User: The target is a BrnT family toxin from Pseudomonadota.

Target sequence: MKAAFDLILDDGSGVLPFEWDTNKDLENQKKHGISFEDAAEIFQNETLTAEDESSVGELREVSIGRLGPDGNAPLILCVVHTDRGGAYRLISARKATSHERSNFDVYFKKTYH

Starting nanobody, numbered sequentially rather than by an antibody scheme: QVQLQESGGGLVQPGGSLRLSCAASGFTFSKSAMYWVRQAPEKGLEWVSTIGSRGKLTYYKDSVKGRFTVSRDNAKNTLYLQMNSLKPEDAAQYYCAKERNLLNGRRRNGLSNYYRGQGTQVTVSS

A model of the two together, with the target as the first chain:
């Protein structure tokens, strides 16, 4: 079953459209504790995105981005997604590994205290 | 219109406990991640804790892990922070926060991208 979720931008500039399979969202919450509504929030922030070459058929992308306030060692998520008619179709979401966080921090020139 | 109202602060001795509450309205609380931030005198705002929309994802600043517990009651549109084993360095004005929905290019640095309430004061002294 498909869910649609529009992140309505507070400045009136439009929406970020998302969709996902509701069973995948429930499975992701069970496995990782992360809902796809929460995962969607990272796309309001800077992301480091690469193609997922392990996928077959439909092109998938892996985006690494911050959930919540920037600061000392913020929460970084890893979100797998694909394009569906201009919407982000979310497939999975988890906390970034230490290595992924390090790559994100180096790319965006982050420093912590 | 997003409204957040913090309560439950007070004066406590080192080692004591407090439970903060945040009443939320003007948005779909159950679909939004929520945050606790704090500000000590002459310091910037500092992130303390994150809770996901369903209450399962939690994340804490290292210095409060094991002492603070964030939770939420989506039926009551209320966010909580249980603070145990309080230390003098925990003394601050505490705010709950909701992220403004803005594209990355429209964001400012720091917590100006967040709605917050007026805050509630936590004081730790012997």

All structures and binding outcomes here are computed, not measured.

In the binder's CDR3 loop, Asn104 makes a backbone-to-backbone hydrogen bond with target Gln44 and rests against target Asn45. What's Asn104Gly likely to do to binding?

Expert: Likely diminish it greatly, and no reliable pose emerges. Glycine can form the same backbone bond, so the cost may lie in lost packing or a floppier loop. The starting design remains the reference, the best so far.

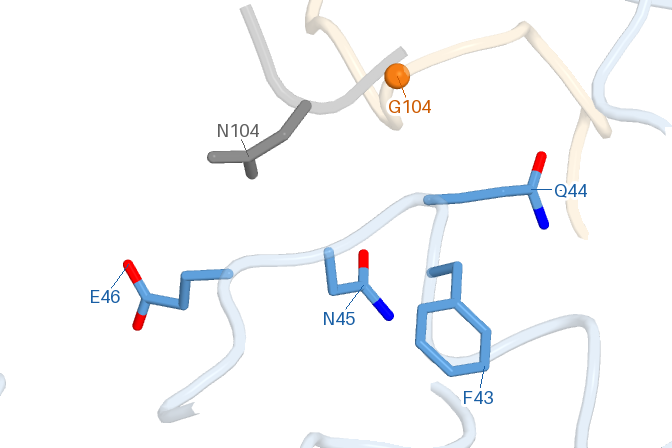
Asn104Gly laid onto the earlier pose, with the old side chain gray, the new residue orange, and target Phe43, Gln44, Asn45 and Glu46 blue. The close-ups each come from a single predicted structure, whose polar contacts are dashed; the text counts only contacts that most of the models share.

User: Binder Tyr35, in CDR1, lies against target Gly68 and Pro69. Does Tyr35Trp weaken or strengthen the association?

Expert: It's predicted to weaken it severely. The variant has no convincing placement, perhaps because the larger indole cannot fit against this target loop.

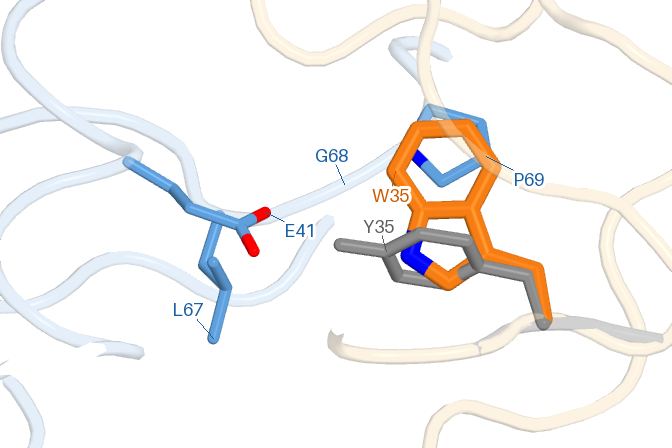
Tyr35Trp laid onto the earlier pose, near target Glu41, Leu67, Gly68 and Pro69.

User: Binder Asn101, in CDR3, touches target Leu7 and hydrogen-bonds to the backbone of target Ile8, while its own backbone bonds to target Asp10. Is binding preserved in Asn101Leu?

Expert: No, predicted binding falls sharply, leaving no dependable pose. Leucine is similar in size but lacks the amide, which suggests that the side-chain hydrogen bond matters.

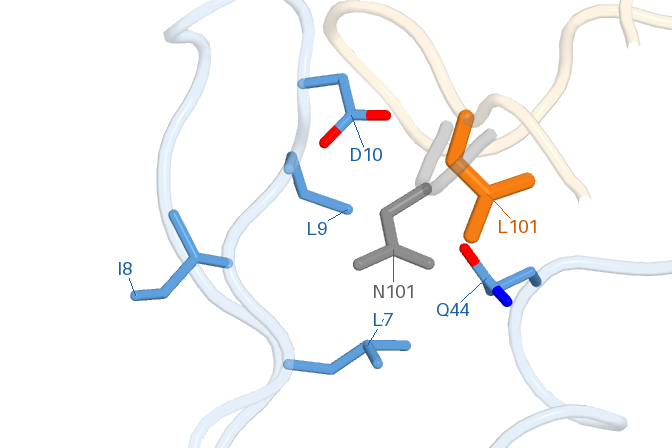
Asn101Leu laid onto the earlier pose, near target Leu7, Ile8, Leu9 and Asp10.

User: Binder Tyr59, in CDR2, hydrogen-bonds to the backbone of target Ala73 and leans on target Leu75. What's Tyr59Pro likely to do?

Expert: Likely nothing much. Proline loses the hydrogen bond and only grazes target Leu75, so those contacts seem dispensable in this design. The swap isn't kept.

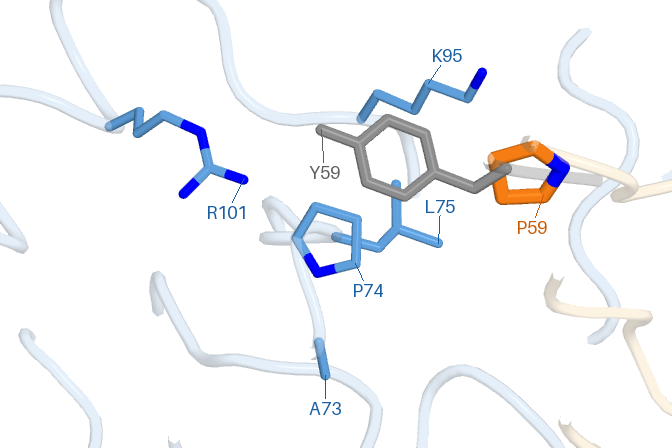
Tyr59Pro with target Ala73, Pro74, Leu75, Lys95 and Arg101.

User: Binder Glu99, in CDR3, sits close to target Glu41. Does Glu99Leu weaken or strengthen the association?

Expert: It's predicted to strengthen it, and this variant becomes the reference. Leucine settles against target Gly68 and Pro69, and the pose shifts. Binder Tyr35 gains contact with target Leu67, and the binder's framework residues Val37 and Leu45 reach target Pro69 and Asn72, respectively. Meanwhile binder Trp47 leaves target Pro69, and binder Ser53 loses hydrogen bonds to target Ser35 and Asp38. Relieving repulsion between two carboxylates probably helps, though the new packing may contribute too.

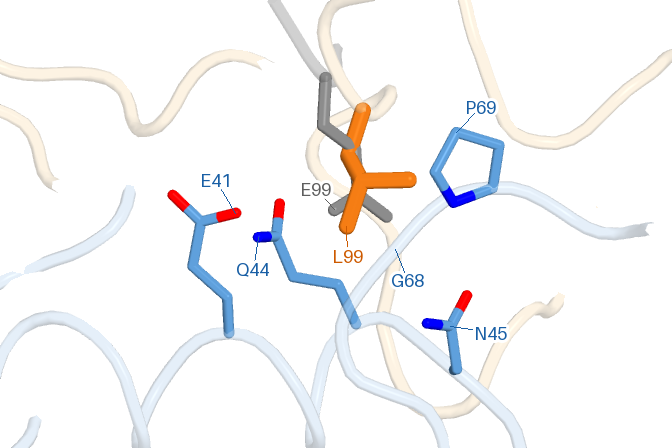
Glu99Leu with target Glu41, Gln44, Gly68 and Pro69.

User: Binder Leu111, in CDR3, has no persistent target contact in this reference. Is binding preserved in Leu111Phe?

Expert: No, it's predicted to be much reduced. Phenylalanine finds no lasting contact either. Binder Asn101 gains a backbone bond to target Gln44, and binder Tyr59 loses its packing against target Asp38. These changes don't readily explain so large a loss.

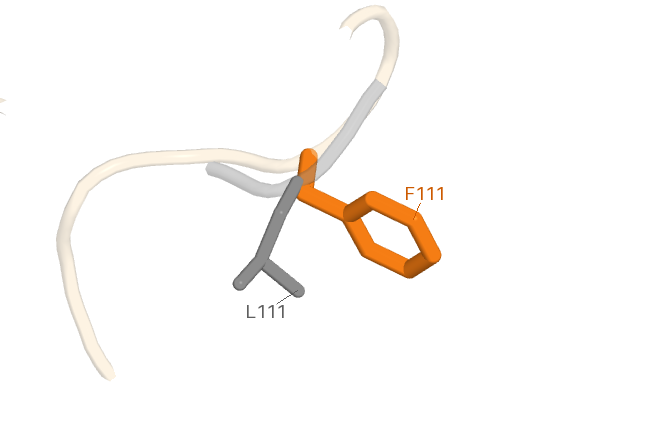
Leu111Phe, with no target residue close enough to draw.

User: Binder Leu57, in CDR2, nestles against target Gln29, Ile34 and Ser35. What's Leu57Arg likely to do to binding?

Expert: Likely diminish it drastically, with no trustworthy bound arrangement. A compact nonpolar side chain presumably suits the surface around target Ile34 better than a long, charged one that is costly to strip of water.

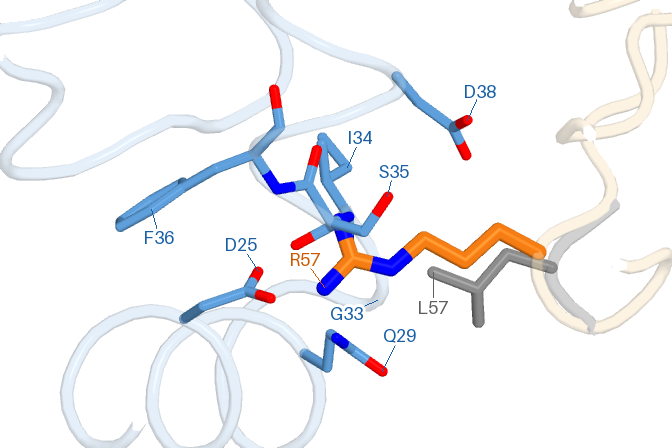
Leu57Arg laid onto the earlier pose, near target Gln29, Gly33, Ile34, Ser35 and Asp38.

User: This round applies Asn104Gly to the current reference, where binder Asn104 pairs backbone to backbone with target Phe43. Does it weaken or strengthen the association?

Expert: It weakens the modelled association, though less dramatically than before. Glycine keeps that bond, but binder Val37, Trp47 and Tyr59 lose contacts with target Pro69, Leu75 and Asp38, respectively, while binder Ser53 regains its backbone bond to target Asp38. Both rounds suggest that asparagine helps hold the loop's shape.

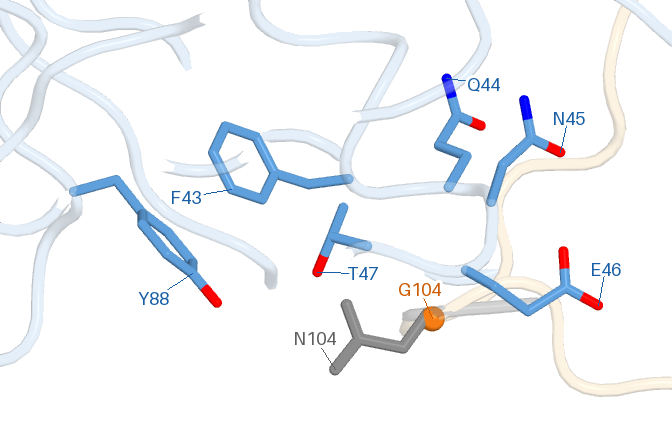
Asn104Gly with target Phe43, Gln44, Asn45 and neighboring residues.

User: Binder Arg54, in CDR2, forms a salt bridge with target Glu37. Is binding preserved in Arg54Gly?

Expert: No, computed binding drops steeply. Glycine has no stable contact with the target. Other contacts rearrange: for example, binder Ala33 loses its bond to target Glu41, and binder Leu57 reaches target Gly33. The missing salt bridge is the likeliest cause.

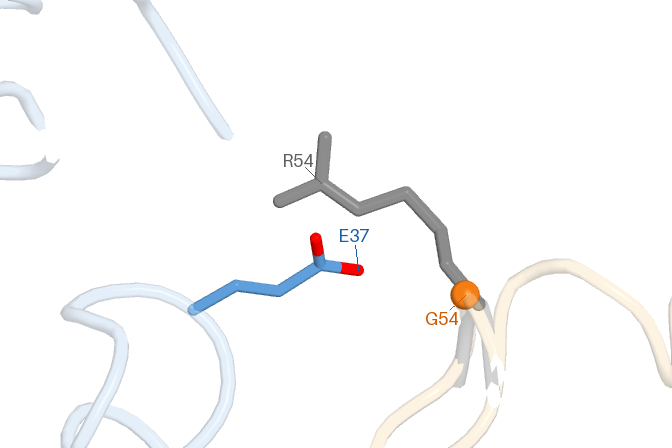
Arg54Gly with target Glu37.

User: Binder Tyr35 now hydrogen-bonds to target Glu41 and covers target Leu67, Gly68 and Pro69. What's Tyr35Arg likely to do?

Expert: Likely diminish binding greatly, and no clear pose is found. Arginine could in principle pair with the glutamate, but it apparently cannot replace the ring's fit against the loop.

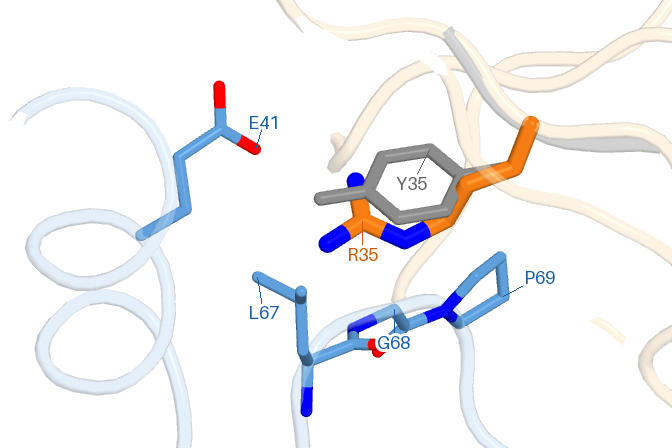
Tyr35Arg laid onto the earlier pose, near target Glu41, Leu67, Gly68 and Pro69.

User: Binder Ala33, in CDR1, hydrogen-bonds through its backbone to target Glu41. Does Ala33Lys weaken or strengthen the association?

Expert: It's expected to weaken it badly, and the binder's placement becomes uncertain. Although acidic target residues lie nearby, there may be too little room for lysine.

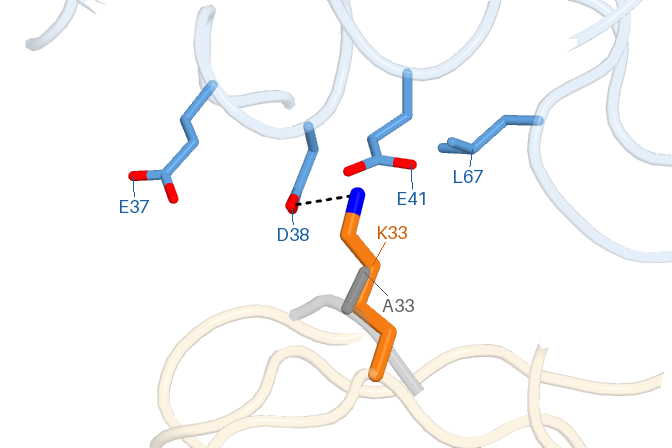
Ala33Lys with target Glu37, Asp38, Glu41 and Leu67.

User: Binder Tyr114, in CDR3, rests on target Pro69. Is binding preserved in Tyr114Leu?

Expert: No, it's reduced in the prediction. Leucine still touches the proline, but the pose moves. Binder Tyr35 and Ser53 gain hydrogen bonds, while binder Ala33, Tyr35 and Val37 lose contacts with target Glu41, Leu67 and Pro69, respectively. A flat tyrosine ring may fit against proline better than a branched chain does.

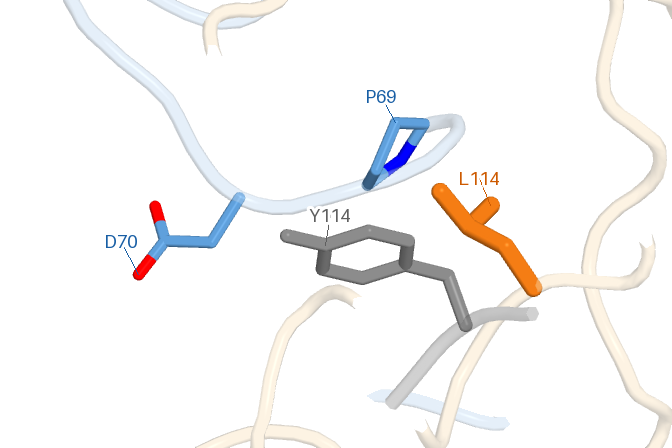
Tyr114Leu with target Pro69 and Asp70.

User: Back at binder Tyr35, with its bond to target Glu41 and its packing along target Leu67 to Pro69, what's Tyr35Gln likely to do?

Expert: Likely diminish binding severely, again without a reliable pose. Glutamine can donate a hydrogen bond but has no ring. With tryptophan and arginine also faring poorly, the site seems to need tyrosine's particular size and shape, and possibly its hydroxyl.

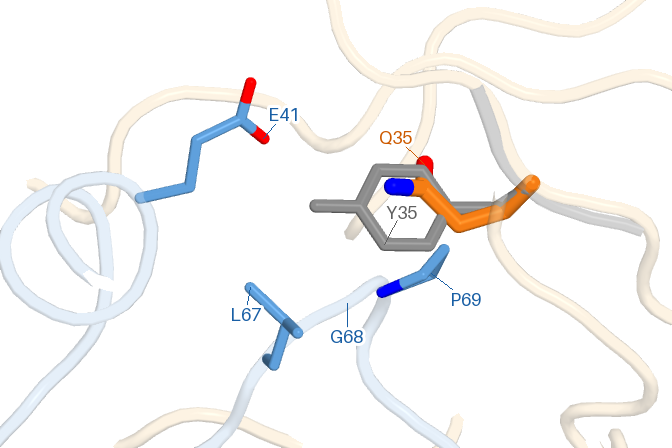
Tyr35Gln laid onto the earlier pose, near target Glu41, Leu67, Gly68 and Pro69.

User: Binder Leu103, in CDR3, sits against target Leu9 and Leu16. Does Leu103Arg weaken or strengthen the association?

Expert: It's predicted to strengthen it, making Glu99Leu/Leu103Arg the reference. Arginine keeps the contact with target Leu9 but not Leu16, and the pose shifts. Binder Trp47 returns to target Pro69, and binder Ser53 recovers its bonds to target Ser35 and Asp38. Binder Ala33, Tyr35 and Val37 give up contacts with target Glu41, Leu67 and Pro69, respectively.

The arginine forms no salt bridge, so the benefit may be indirect, perhaps through general attraction to an acidic surface. Tyr114Leu brings a similar rearrangement with the opposite outcome, so these contacts alone don't explain the gain.

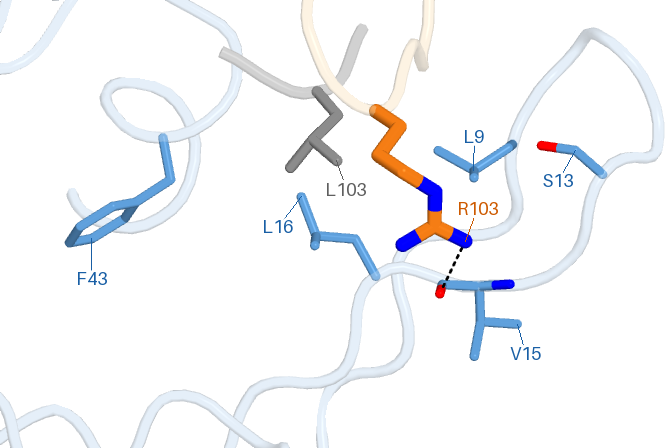
Leu103Arg with target Leu9, Ser13, Val15, Leu16 and Phe43.

User: Binder Arg54 now lies along target Gln29 and Ser35 while bridging to target Glu37. Is binding preserved in Arg54Lys?

Expert: Yes, predicted binding is essentially preserved. Lysine keeps the salt bridge and the contact with target Ser35, though not Gln29, and binder Asn101 loses its packing against target Asp10. Positive charge appears to be what counts. The reference retains arginine.

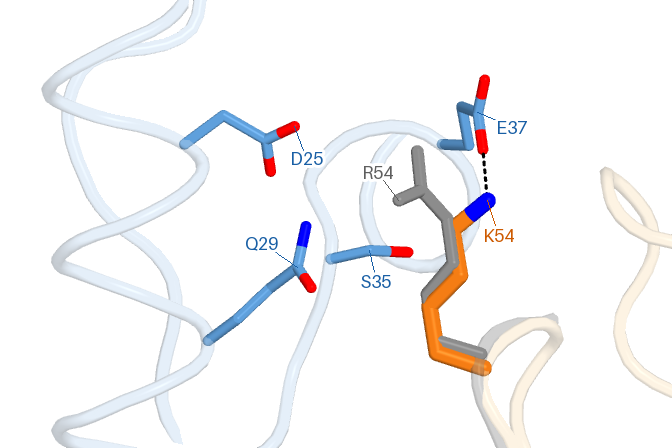
Arg54Lys with target Asp25, Gln29, Ser35 and Glu37.

User: In this reference, binder Tyr114 hydrogen-bonds to the backbone of target Gly68 as well as touching target Pro69. What's Tyr114Trp likely to do?

Expert: Likely diminish binding sharply. Tryptophan stays on the proline but loses the hydrogen bond. Some contacts form elsewhere, while binder Trp47, Ser53 and Leu99 lose theirs with target Pro69, Ser35 and Glu41, respectively. As with leucine, touching the proline seems insufficient without tyrosine's shape or hydroxyl.

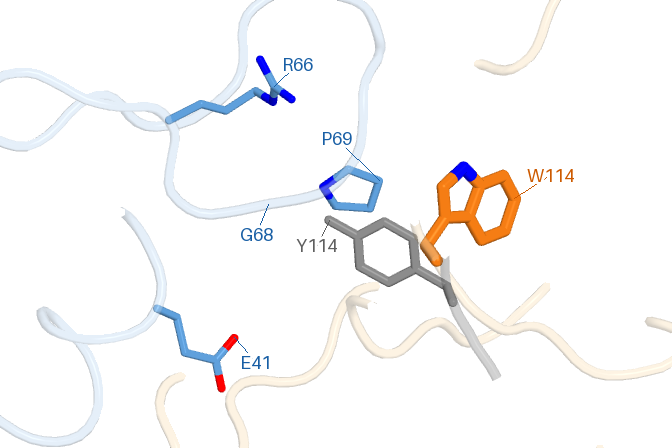
Tyr114Trp with target Glu41, Arg66, Gly68 and Pro69.

User: Take binder Arg54 again, beside target Gln29 and Ser35 and paired with target Glu37. Does Arg54Glu weaken or strengthen the association?

Expert: It greatly weakens the computed association. The new carboxylate sits near target Glu37, and the pose shifts: binder Ser53 loses hydrogen bonds, while binder Leu45 and Trp47 pick up backbone bonds with target Asn72. Repulsion probably replaces attraction, which fits lysine being tolerated and glycine not.

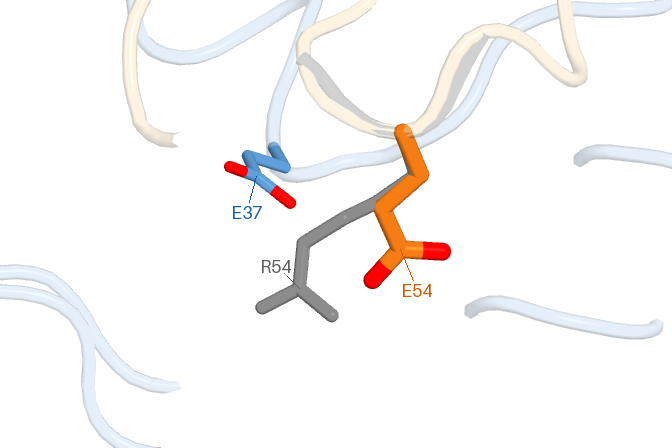
Arg54Glu near target Glu37, with the old binder laid onto the new pose.

User: Binder Leu102, in CDR3, bonds through its backbone to target Gln44. Is binding preserved in Leu102Thr?

Expert: Yes, it's expected to stay about the same. The bond survives, binder Arg54 adds a salt bridge to target Asp25, and binder Asn101 loses its packing against target Asp10. A backbone contact plausibly leaves some freedom in the side chain. The reference is unchanged.

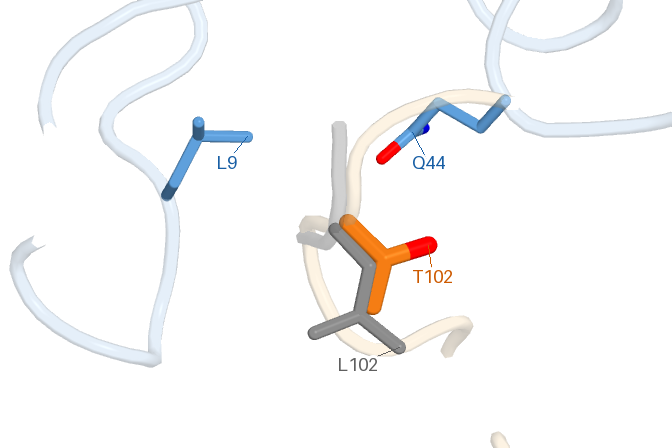
Leu102Thr with target Leu9 and Gln44.

User: Binder Lys31, in CDR1, only brushes target Phe5 and Glu37. What's Lys31His likely to do to binding?

Expert: Likely diminish it greatly. Histidine just skims target Glu37, and binder Asn101 loses its packing against target Asp10. That loss also occurs in harmless swaps, so the contacts don't account for this result. Histidine is mostly uncharged at neutral pH, so longer-range attraction to the target may suffer.

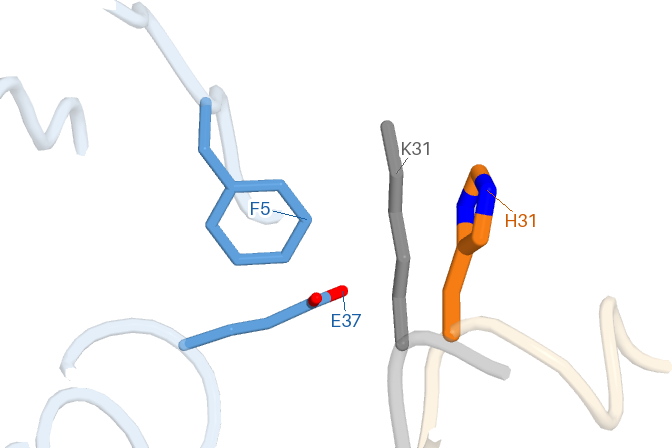
Lys31His with target Phe5 and Glu37.

User: Which design comes out best overall?

Expert: Glu99Leu/Leu103Arg, which is predicted to bind far better than the start, although confidence in its modelled interface is only moderate.

Its sequence: QVQLQESGGGLVQPGGSLRLSCAASGFTFSKSAMYWVRQAPEKGLEWVSTIGSRGKLTYYKDSVKGRFTVSRDNAKNTLYLQMNSLKPEDAAQYYCAKLRNLRNGRRRNGLSNYYRGQGTQVTVSS

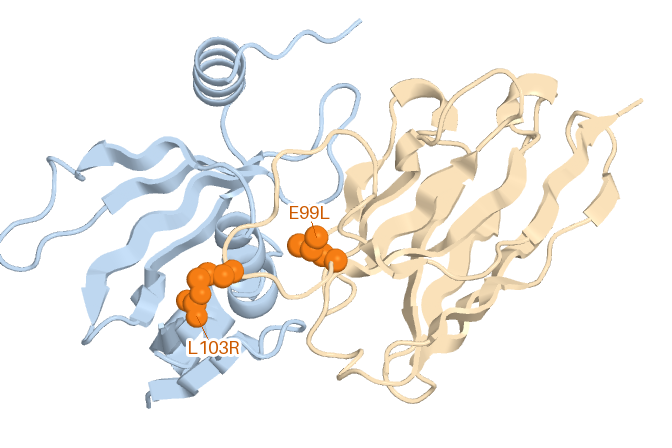
The final complex, with the target pale blue, the binder pale orange, and the Glu99Leu/Leu103Arg side chains as orange spheres.

User: What does this target want from a binder?

Expert: The predictions favor charges suited to its acidic helix: arginine or lysine at binder position 54, facing target Glu37, and leucine over glutamate at binder position 99, near target Glu41. They also prefer lysine to histidine at binder position 31, and arginine to leucine at 103, for less certain reasons. Positive charge doesn't help everywhere, as it fares poorly at binder positions 33, 35 and 57.

Against target Gly68 and Pro69, they favor tyrosine at binder positions 35 and 114, each combining ring packing with a hydrogen bond. Elsewhere on the binder, they favor a small Ala33, a nonpolar Leu57 beside target Ile34, and the amide of Asn101 bonding to the backbone of target Ile8. Binder Ser53 and the CDR3 backbone supply further hydrogen bonds, and binder positions 59 and 102 each tolerate the one swap tried.

The predictions argue against acidic side chains facing the target's glutamates, tryptophan in place of binder Tyr35 or Tyr114, glycine at binder position 54 or 104, and phenylalanine at binder position 111.